The target was a DUF4783 domain-containing protein from Aquiflexum gelatinilyticum.

Target sequence: MKNLPFLFVFLFAIIWFSEANEVRNNTLTINDVFTYFRSGSSKEIARYFDQTVLLNINGKNGDYSKSQAEYILRDFFLKYPPLDFNVLHQAGSPGPTIFYVGSYQSKGEQFRVLIKGNSKSEVLRIFSIDIIKTKI

Starting nanobody binder, numbered sequentially along the chain rather than by an antibody scheme: EVQLQASGGGLVQPGGSLRLSCAASGISSEFLLTSWYRQAPGKQREVVATIDFSGDTYYQDSVEGRFTISRDMAKNTVYLQMNSLKPEDTAVYFCNALDLDSDGVEYWGQGTQVTVSS

Predicted starting complex, target first:
């Protein structure tokens, strides 16, 4: 056990590296959300939800709990598996709200996605998602 | 050619009201994100109010409860009703539209001056 102190120092460095990566990832949270849209990962997207989320999916809207919103988004991804998701704009918004606009492509269908988050902290909290089928 | 035409600015006393209009021509998209911006002398342009394509509205804290953004889909016109105006609301007001059907093309209107003073 001569190298136990060195092993503990290495483990502490790994822990601090993970903590630093977590902080950096939280600062870049919206890019992770875009990645999760591309993969249809509703569970991962839901980690960024506020306590309640306003969803408007193809004109069906409601105010949902975090867990209800996760399941609704999961059903959307099952029905419309993602082929691609591209961010078109971060639109200007008043106050602490941030708008992100994306294009969601699924087999023969295209959707516009508006993600609304709170930017008061460095951690994005998503409180609304609109998904509207485009006419093209 | 796409054009945004903002109008309705003017000189008003504190506590007065104005209604700004932003008429769009050449845009037939149902997927507009429309905002009112303002720029006071020597300051950066800031977003005051936004209406999304679902009709949800968002306001800067300093104008919430006093300003109301609304949309007339038939006229392709967005309004900003400004009530209880204060001297600090003095600015050039601009409308902006983001057309999501055109790969997120953004359009700006010419500004309209709002002056609030006695």
């Amino acid at each position: 056990m001569k190298n136990l102190p060195f092993l503990f120092v290495f483990l502490f460095a790994i822990i601090w590296f993970s903590e630093a990566n977590e902080v950096r990832n939280n600062t870049l949270t919206i890019n992770d959300v875009f990645t999760y849209f591309r993969s249809g990962s509703s569970k991962e997207i839901a980690r960024y939800f506020d306590q309640t989320v306003l969803l408007n999916i193809n004109g069906k809207n409601g105010d949902y709990s975090k867990s209800q919103a996760e399941y609704i988004l999961r059903d959307f991804f099952l029905k419309y598996p993602p082929l691609d998701f591209n961010v078109l704009h971060q639109a200007g918004s008043p106050g602490p709200t941030i708008f992100y606009v994306g294009s969601y492509q699924s087999k023969g269908e295209q959707f516009r996605v508006l993600i609304k988050g709170n930017s008061k902290s460095e951690v994005l909290r998503i409180f609304s998602i609109d998904i509207i089928k485009t006419k093209i | 050619e796409v054009q945004l035409q903002a109008s309705g600015g003017g000189l008003v006393q504190p506590g007065g009201s104005l209604r700004l209009s932003c008429a769009a021509s050449g845009i037939s998209s149902e997927f507009l994100l429309t905002s009112w911006y303002r720029q006071a002398p020597g300051k950066q342009r800031e977003v005051v109010a936004t209406i999304d394509f679902s009709g949800d509205t968002y306001y800067q804290d300093s104008v919430e409860g006093r300003f109301t953004i609304s949309r007339d889909m038939a006229k392709n016109t967005v309004y900003l009703q400004m009530n209880s105006l204060k001297p600090e609301d003095t600015a050039v007001y601009f409308c902006n539209a983001l057309d999501l059907d055109s790969d997120g093309v953004e359009y700006w209107g010419q500004g309209t001056q709002v002056t609030v003073s006695s």

Every structure and binding outcome described here was predicted, and none was measured.

The first substitution, Ser35Asp in CDR1, was predicted to leave the binder holding the target far less tightly. Ser35 had only grazed target Gly92, and the variant could not be placed reliably on the target. A carboxylate may have been poorly accommodated there, but so faint a contact did not explain the size of the loss.

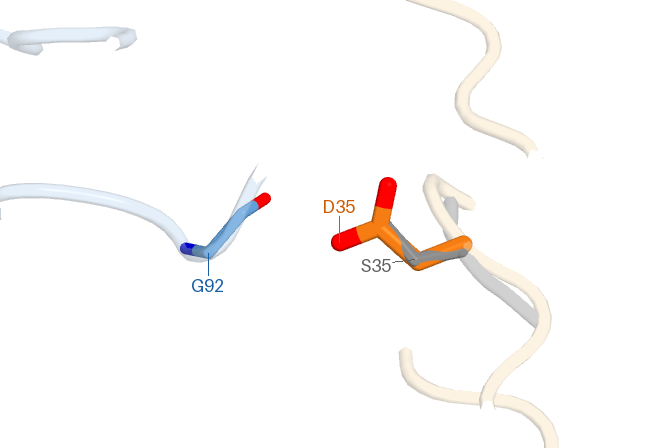
Ser35Asp beside target Gly92, with the old side chain gray, the new one orange and the target blue. These views use one predicted model apiece and draw its polar contacts as dashes; the text follows the consensus of the predictions, so the two can differ.

In the starting binder, Leu100Glu in CDR3 reduced predicted binding. Leu100 had rested against target Val101 while its backbone hydrogen-bonded to target Arg112. The variant had no dependable pose, suggesting that a negative charge near the arginine could not replace the nonpolar contact.

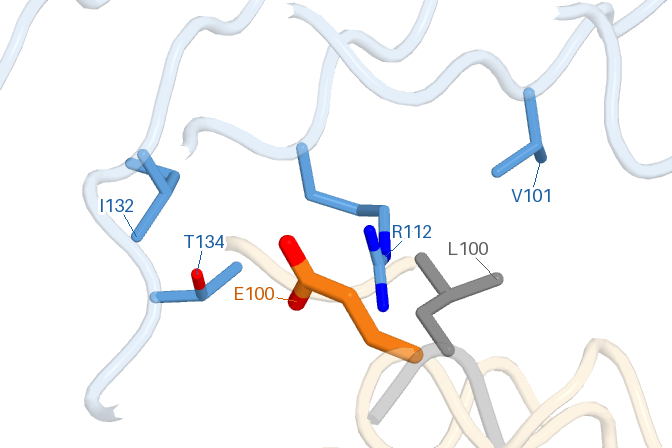
Leu100Glu among target Val101, Arg112, Ile132 and Thr134, overlaid on the earlier pose.

With Leu33Met in CDR1 and Leu98Arg in CDR3, computed affinity was lower than that of the incumbent, the best design so far. The leucines had lain against target Phe99 and His89, respectively. The new binding mode was uncertain, and either substitution could have disturbed this packing.

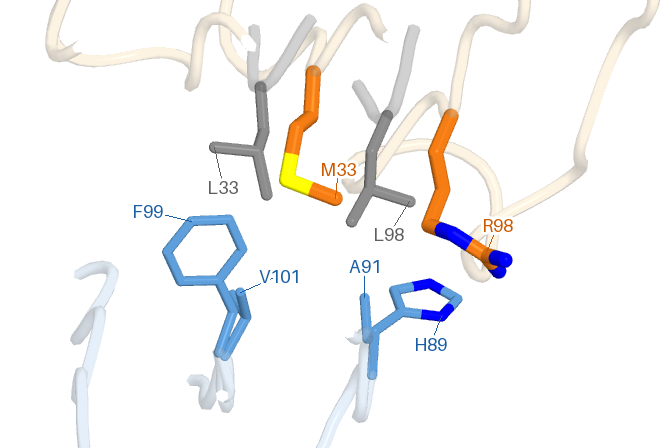
Leu33Met and Leu98Arg with target His89, Ala91, Phe99 and Val101.

Given Tyr59Trp in CDR2, the next design was expected to fall short of the incumbent in binding. Tyr59 had made only glancing contact with target Pro94, and no trustworthy complex emerged with the larger ring, so the cause remained unclear.

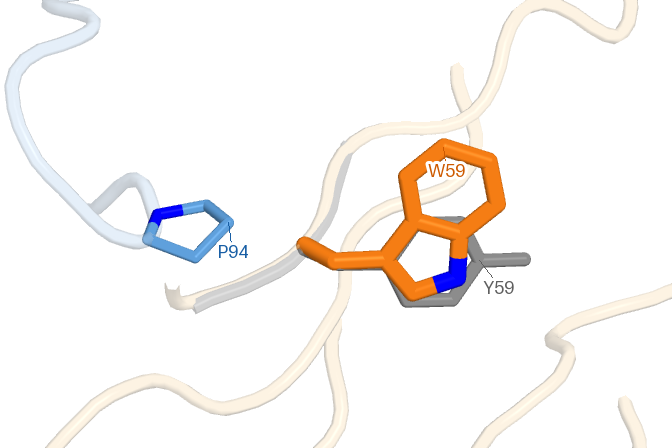
Tyr59Trp near target Pro94, overlaid on the earlier pose.

Together, Leu33Tyr and Tyr59Val left the modelled binder attached far less tightly. They replaced the leucine against target Phe99 and the tyrosine skirting target Pro94, and no reliable pose remained. Both positions had now featured in two losses, although position 33 had not been changed alone.

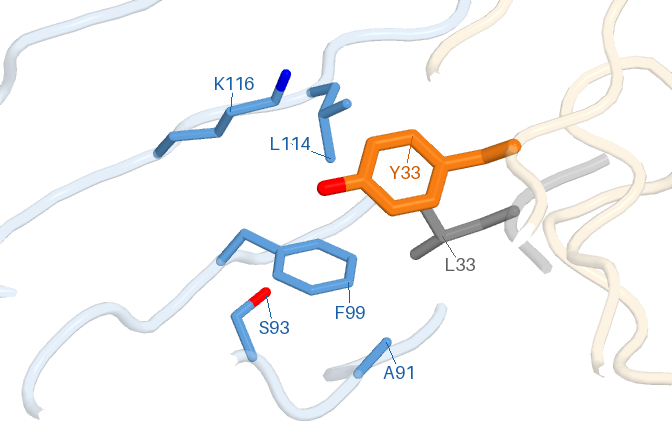
Leu33Tyr with target Ala91, Ser93, Phe99, Leu114 and Lys116.

Pairing Phe53Leu in CDR2 with Leu100Phe in CDR3 weakened predicted binding. Phe53 had covered target Leu114, Asp130 and Ile132, and Leu100 had met target Val101, but their replacements could not be positioned with confidence. Since both remained hydrophobic, size or shape probably mattered at one site or both.

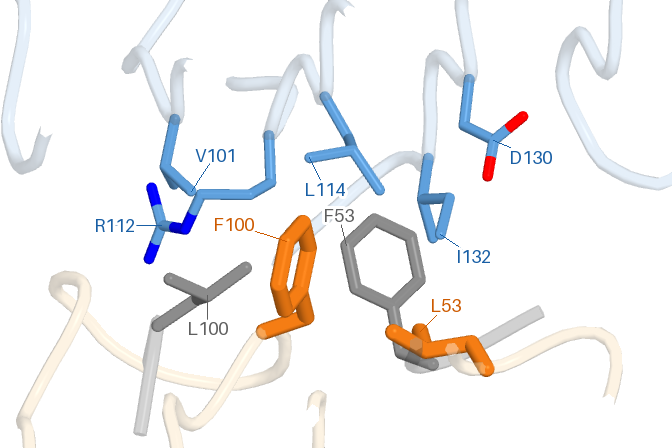
Phe53Leu and Leu100Phe with target Val101, Arg112, Leu114, Asp130 and Ile132.

The predicted affinity of the Asp101Glu design was higher than the incumbent's. This CDR3 aspartate had brushed target Arg112, Thr134 and Ile136, and the glutamate brushed only Arg112 and Thr134. An extra methylene may have placed the same charge more comfortably, though the contacts offered no clear explanation. Asp101Glu was carried forward.

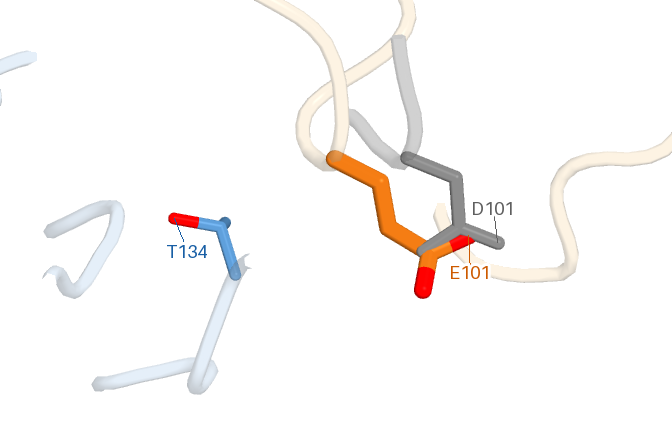
Asp101Glu beside target Thr134, with the old binder overlaid on the new pose.

With Ser54Gln added in CDR2, the binder was expected to roughly equal the new incumbent in binding. In that incumbent, Ser54 had scarcely reached target Asn56, whereas glutamine hydrogen-bonded to target Asn61 and Asp130. The cost of desolvating and ordering a longer side chain may have cancelled the benefit, and serine was retained.

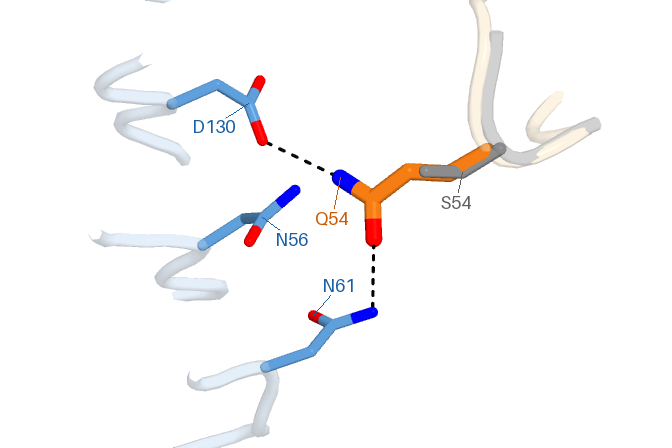
Ser54Gln with target Asn56, Asn61 and Asp130.

Phe31Glu in CDR1, combined with Leu98Pro in CDR3, was predicted to leave binding much weaker. Phe31 had leaned on target Ile132 and Leu98 on target His89, and the variant found no convincing pose. A charge facing isoleucine and a proline constraining the backbone were both plausible causes, which this design could not separate.

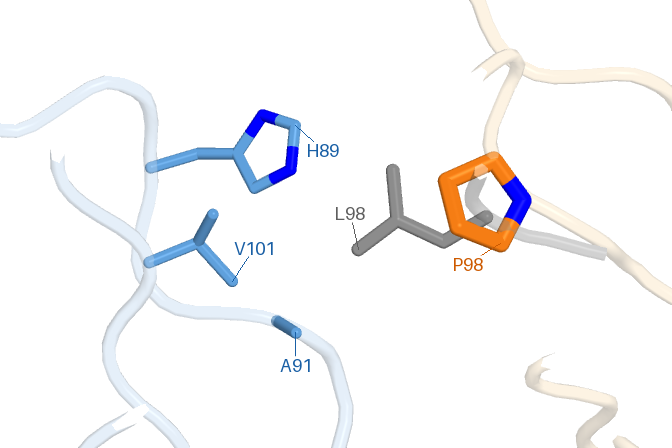
Leu98Pro near target His89, Ala91 and Val101, overlaid on the earlier pose.

In the incumbent's CDR3, Ser102Gly greatly boosted predicted binding. Glycine kept the backbone hydrogen bond that serine had made to target Arg112, and the differences appeared nearby. Binder Glu101 gained packing and a backbone-to-backbone hydrogen bond with target Lys135, binder Leu98 gained contact with target Val101, and binder Asp103 lost its salt bridge to target Arg112. Glycine permits backbone angles that other residues disfavor, which may have let the loop settle closer. This design became the incumbent.

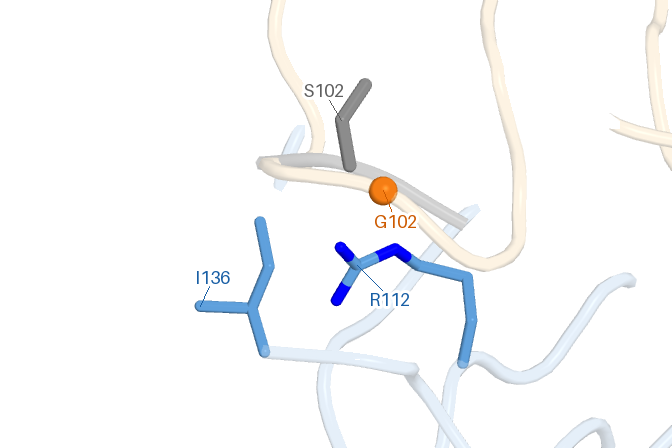
Ser102Gly with target Arg112 and Ile136.

For the design combining Leu98Thr and Gly102Arg, computed affinity was far lower than the incumbent's. Without a credible pose, neither the packing of position 98 against target Val101 nor the backbone bond from position 102 to target Arg112 could be confirmed. Losing glycine's flexibility or bringing two arginines together may have hurt, but the threonine could also have contributed.

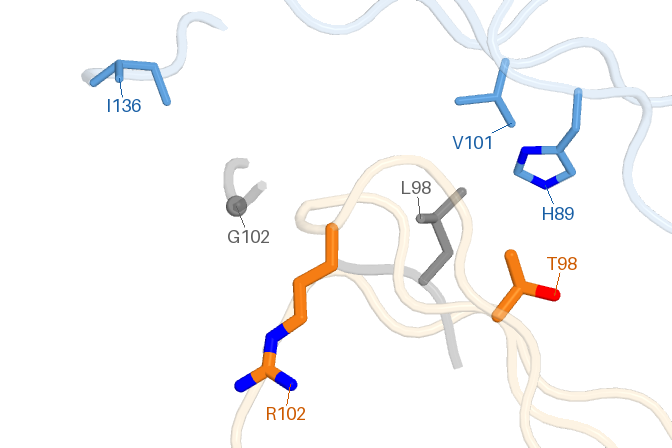
Leu98Thr and Gly102Arg with target His89, Val101 and Ile136.

Given Asp52Phe in CDR2, the binder was expected to fall far short of the incumbent in binding. Asp52 had formed a salt bridge with target Lys116, whereas phenylalanine lay against target Phe99, Leu114 and Lys116. Binder Tyr58 also lost its hydrogen bond to that lysine, and binder Leu100 its contact with target Leu114. New packing apparently could not compensate for depriving the lysine of polar partners.

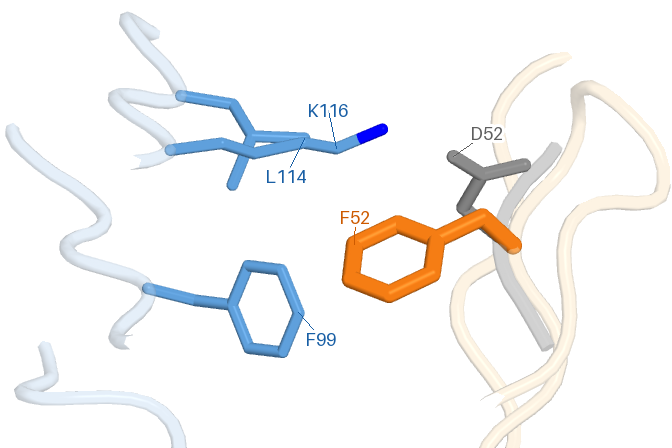
Asp52Phe with target Phe99, Leu114 and Lys116.

Asp103Met in CDR3 left the modelled binder holding the target about as tightly as before. Aspartate had lightly touched target Arg112 and Ile136. Methionine settled against that isoleucine, but binder Glu106 lost contact with target His89. The exchange seemed to balance out, and the substitution was not kept.

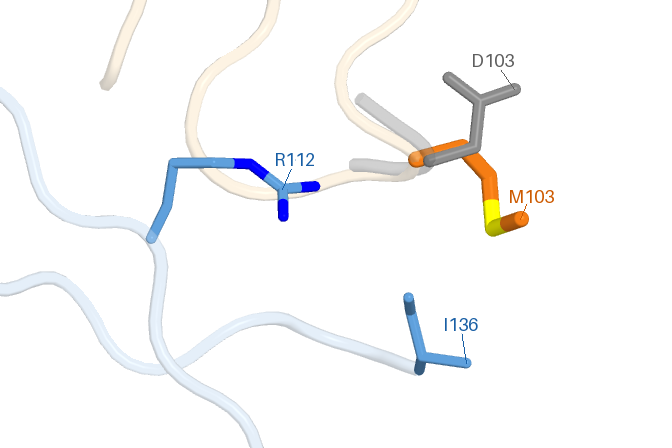
Asp103Met with target Arg112 and Ile136.

In CDR2, Thr50Ile sharply reduced predicted binding. Both side chains met target Phe99, but with isoleucine the binder shifted and its Leu100 lost contact with target Leu114. The site may have had too little room for the larger residue, despite its hydrophobic character.

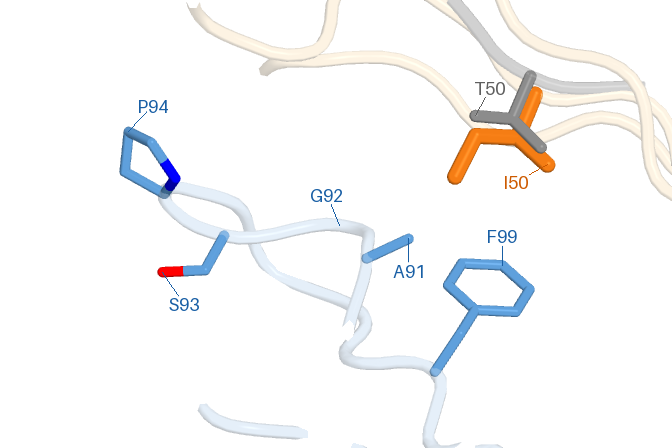
Thr50Ile with target Ala91, Gly92, Ser93, Pro94 and Phe99.

With Tyr58Ser in CDR2 and Leu98Glu in CDR3, predicted affinity was higher than the incumbent's. Tyr58 had spanned target Pro94, Thr97, Phe99 and Lys116, hydrogen-bonding to the lysine, and serine kept only the proline contact. Position 98 traded packing against target Val101 for a hydrogen bond to target His89.

Elsewhere, binder Leu32 gained contacts with target Val101, Arg112 and Leu114, while binder Phe31, Phe53 and Leu100 lost theirs with target Ile132, Asp130 and Val101, respectively. The benefit may have come from the new hydrogen bond or from this wider repacking, so neither substitution could be credited alone. Both were kept.

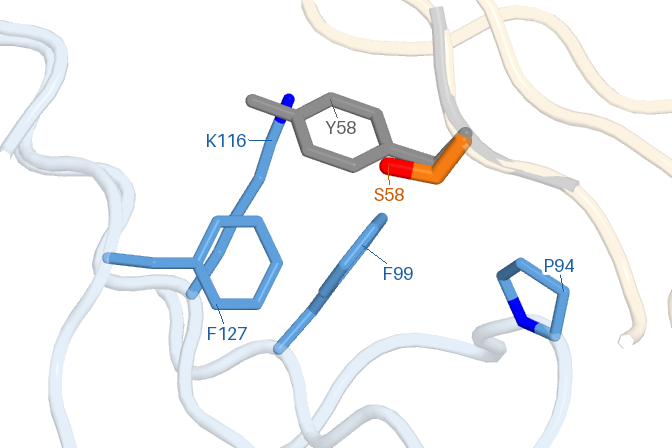
Tyr58Ser with target Pro94, Phe99, Lys116 and Phe127, with the old binder overlaid on the new pose.

The best design overall thus carried Tyr58Ser, Leu98Glu, Asp101Glu and Ser102Gly. It was predicted to bind far better than the starting nanobody, through a confidently modelled interface.

Final sequence: EVQLQASGGGLVQPGGSLRLSCAASGISSEFLLTSWYRQAPGKQREVVATIDFSGDTSYQDSVEGRFTISRDMAKNTVYLQMNSLKPEDTAVYFCNAEDLEGDGVEYWGQGTQVTVSS

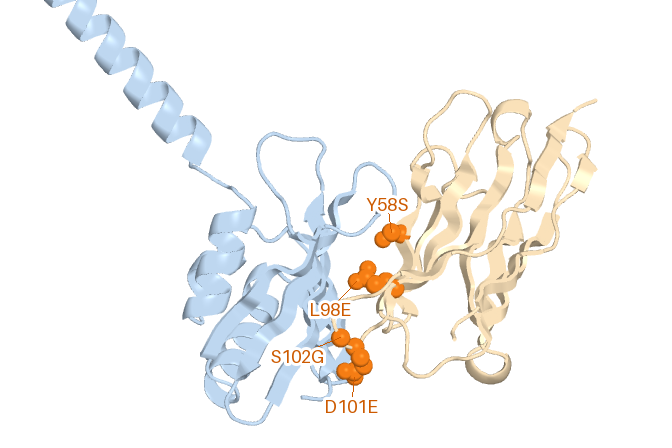
The final complex, with the target pale blue, the binder pale orange and the substituted side chains as orange spheres.

Taken together, the predictions favored a binder that covered the target's nonpolar strand residues with closely fitted side chains. Binder Leu32 and Leu33 covered target Phe99, Val101 and Leu114, a compact Thr50 adjoined that same phenylalanine, and binder Phe53 and Leu100 met target Ile132. Framework Val47, which was never varied, lay against the target loop from Gly92 to Pro94.

Around this patch, the predictions favored an aspartate at binder position 52 to pair with target Lys116. In CDR3 they favored glutamate at 101 and especially glycine at 102, in a loop hydrogen-bonded to target Arg112 and Lys135. A small serine at binder position 58 and a glutamate at 98, facing target His89, were supported only as a pair.

The predictions argued against aspartate at binder position 35, glutamate at 100, and the bulkier hydrophobic residues tried at 50, 52 and 59. Replacements of binder Phe31, Leu33 and Phe53 were also disfavored, though only in combination with other substitutions. Extra contacts from binder positions 54 and 103 brought no clear predicted gain, suggesting that a new contact mattered less than the fit of the surrounding interface.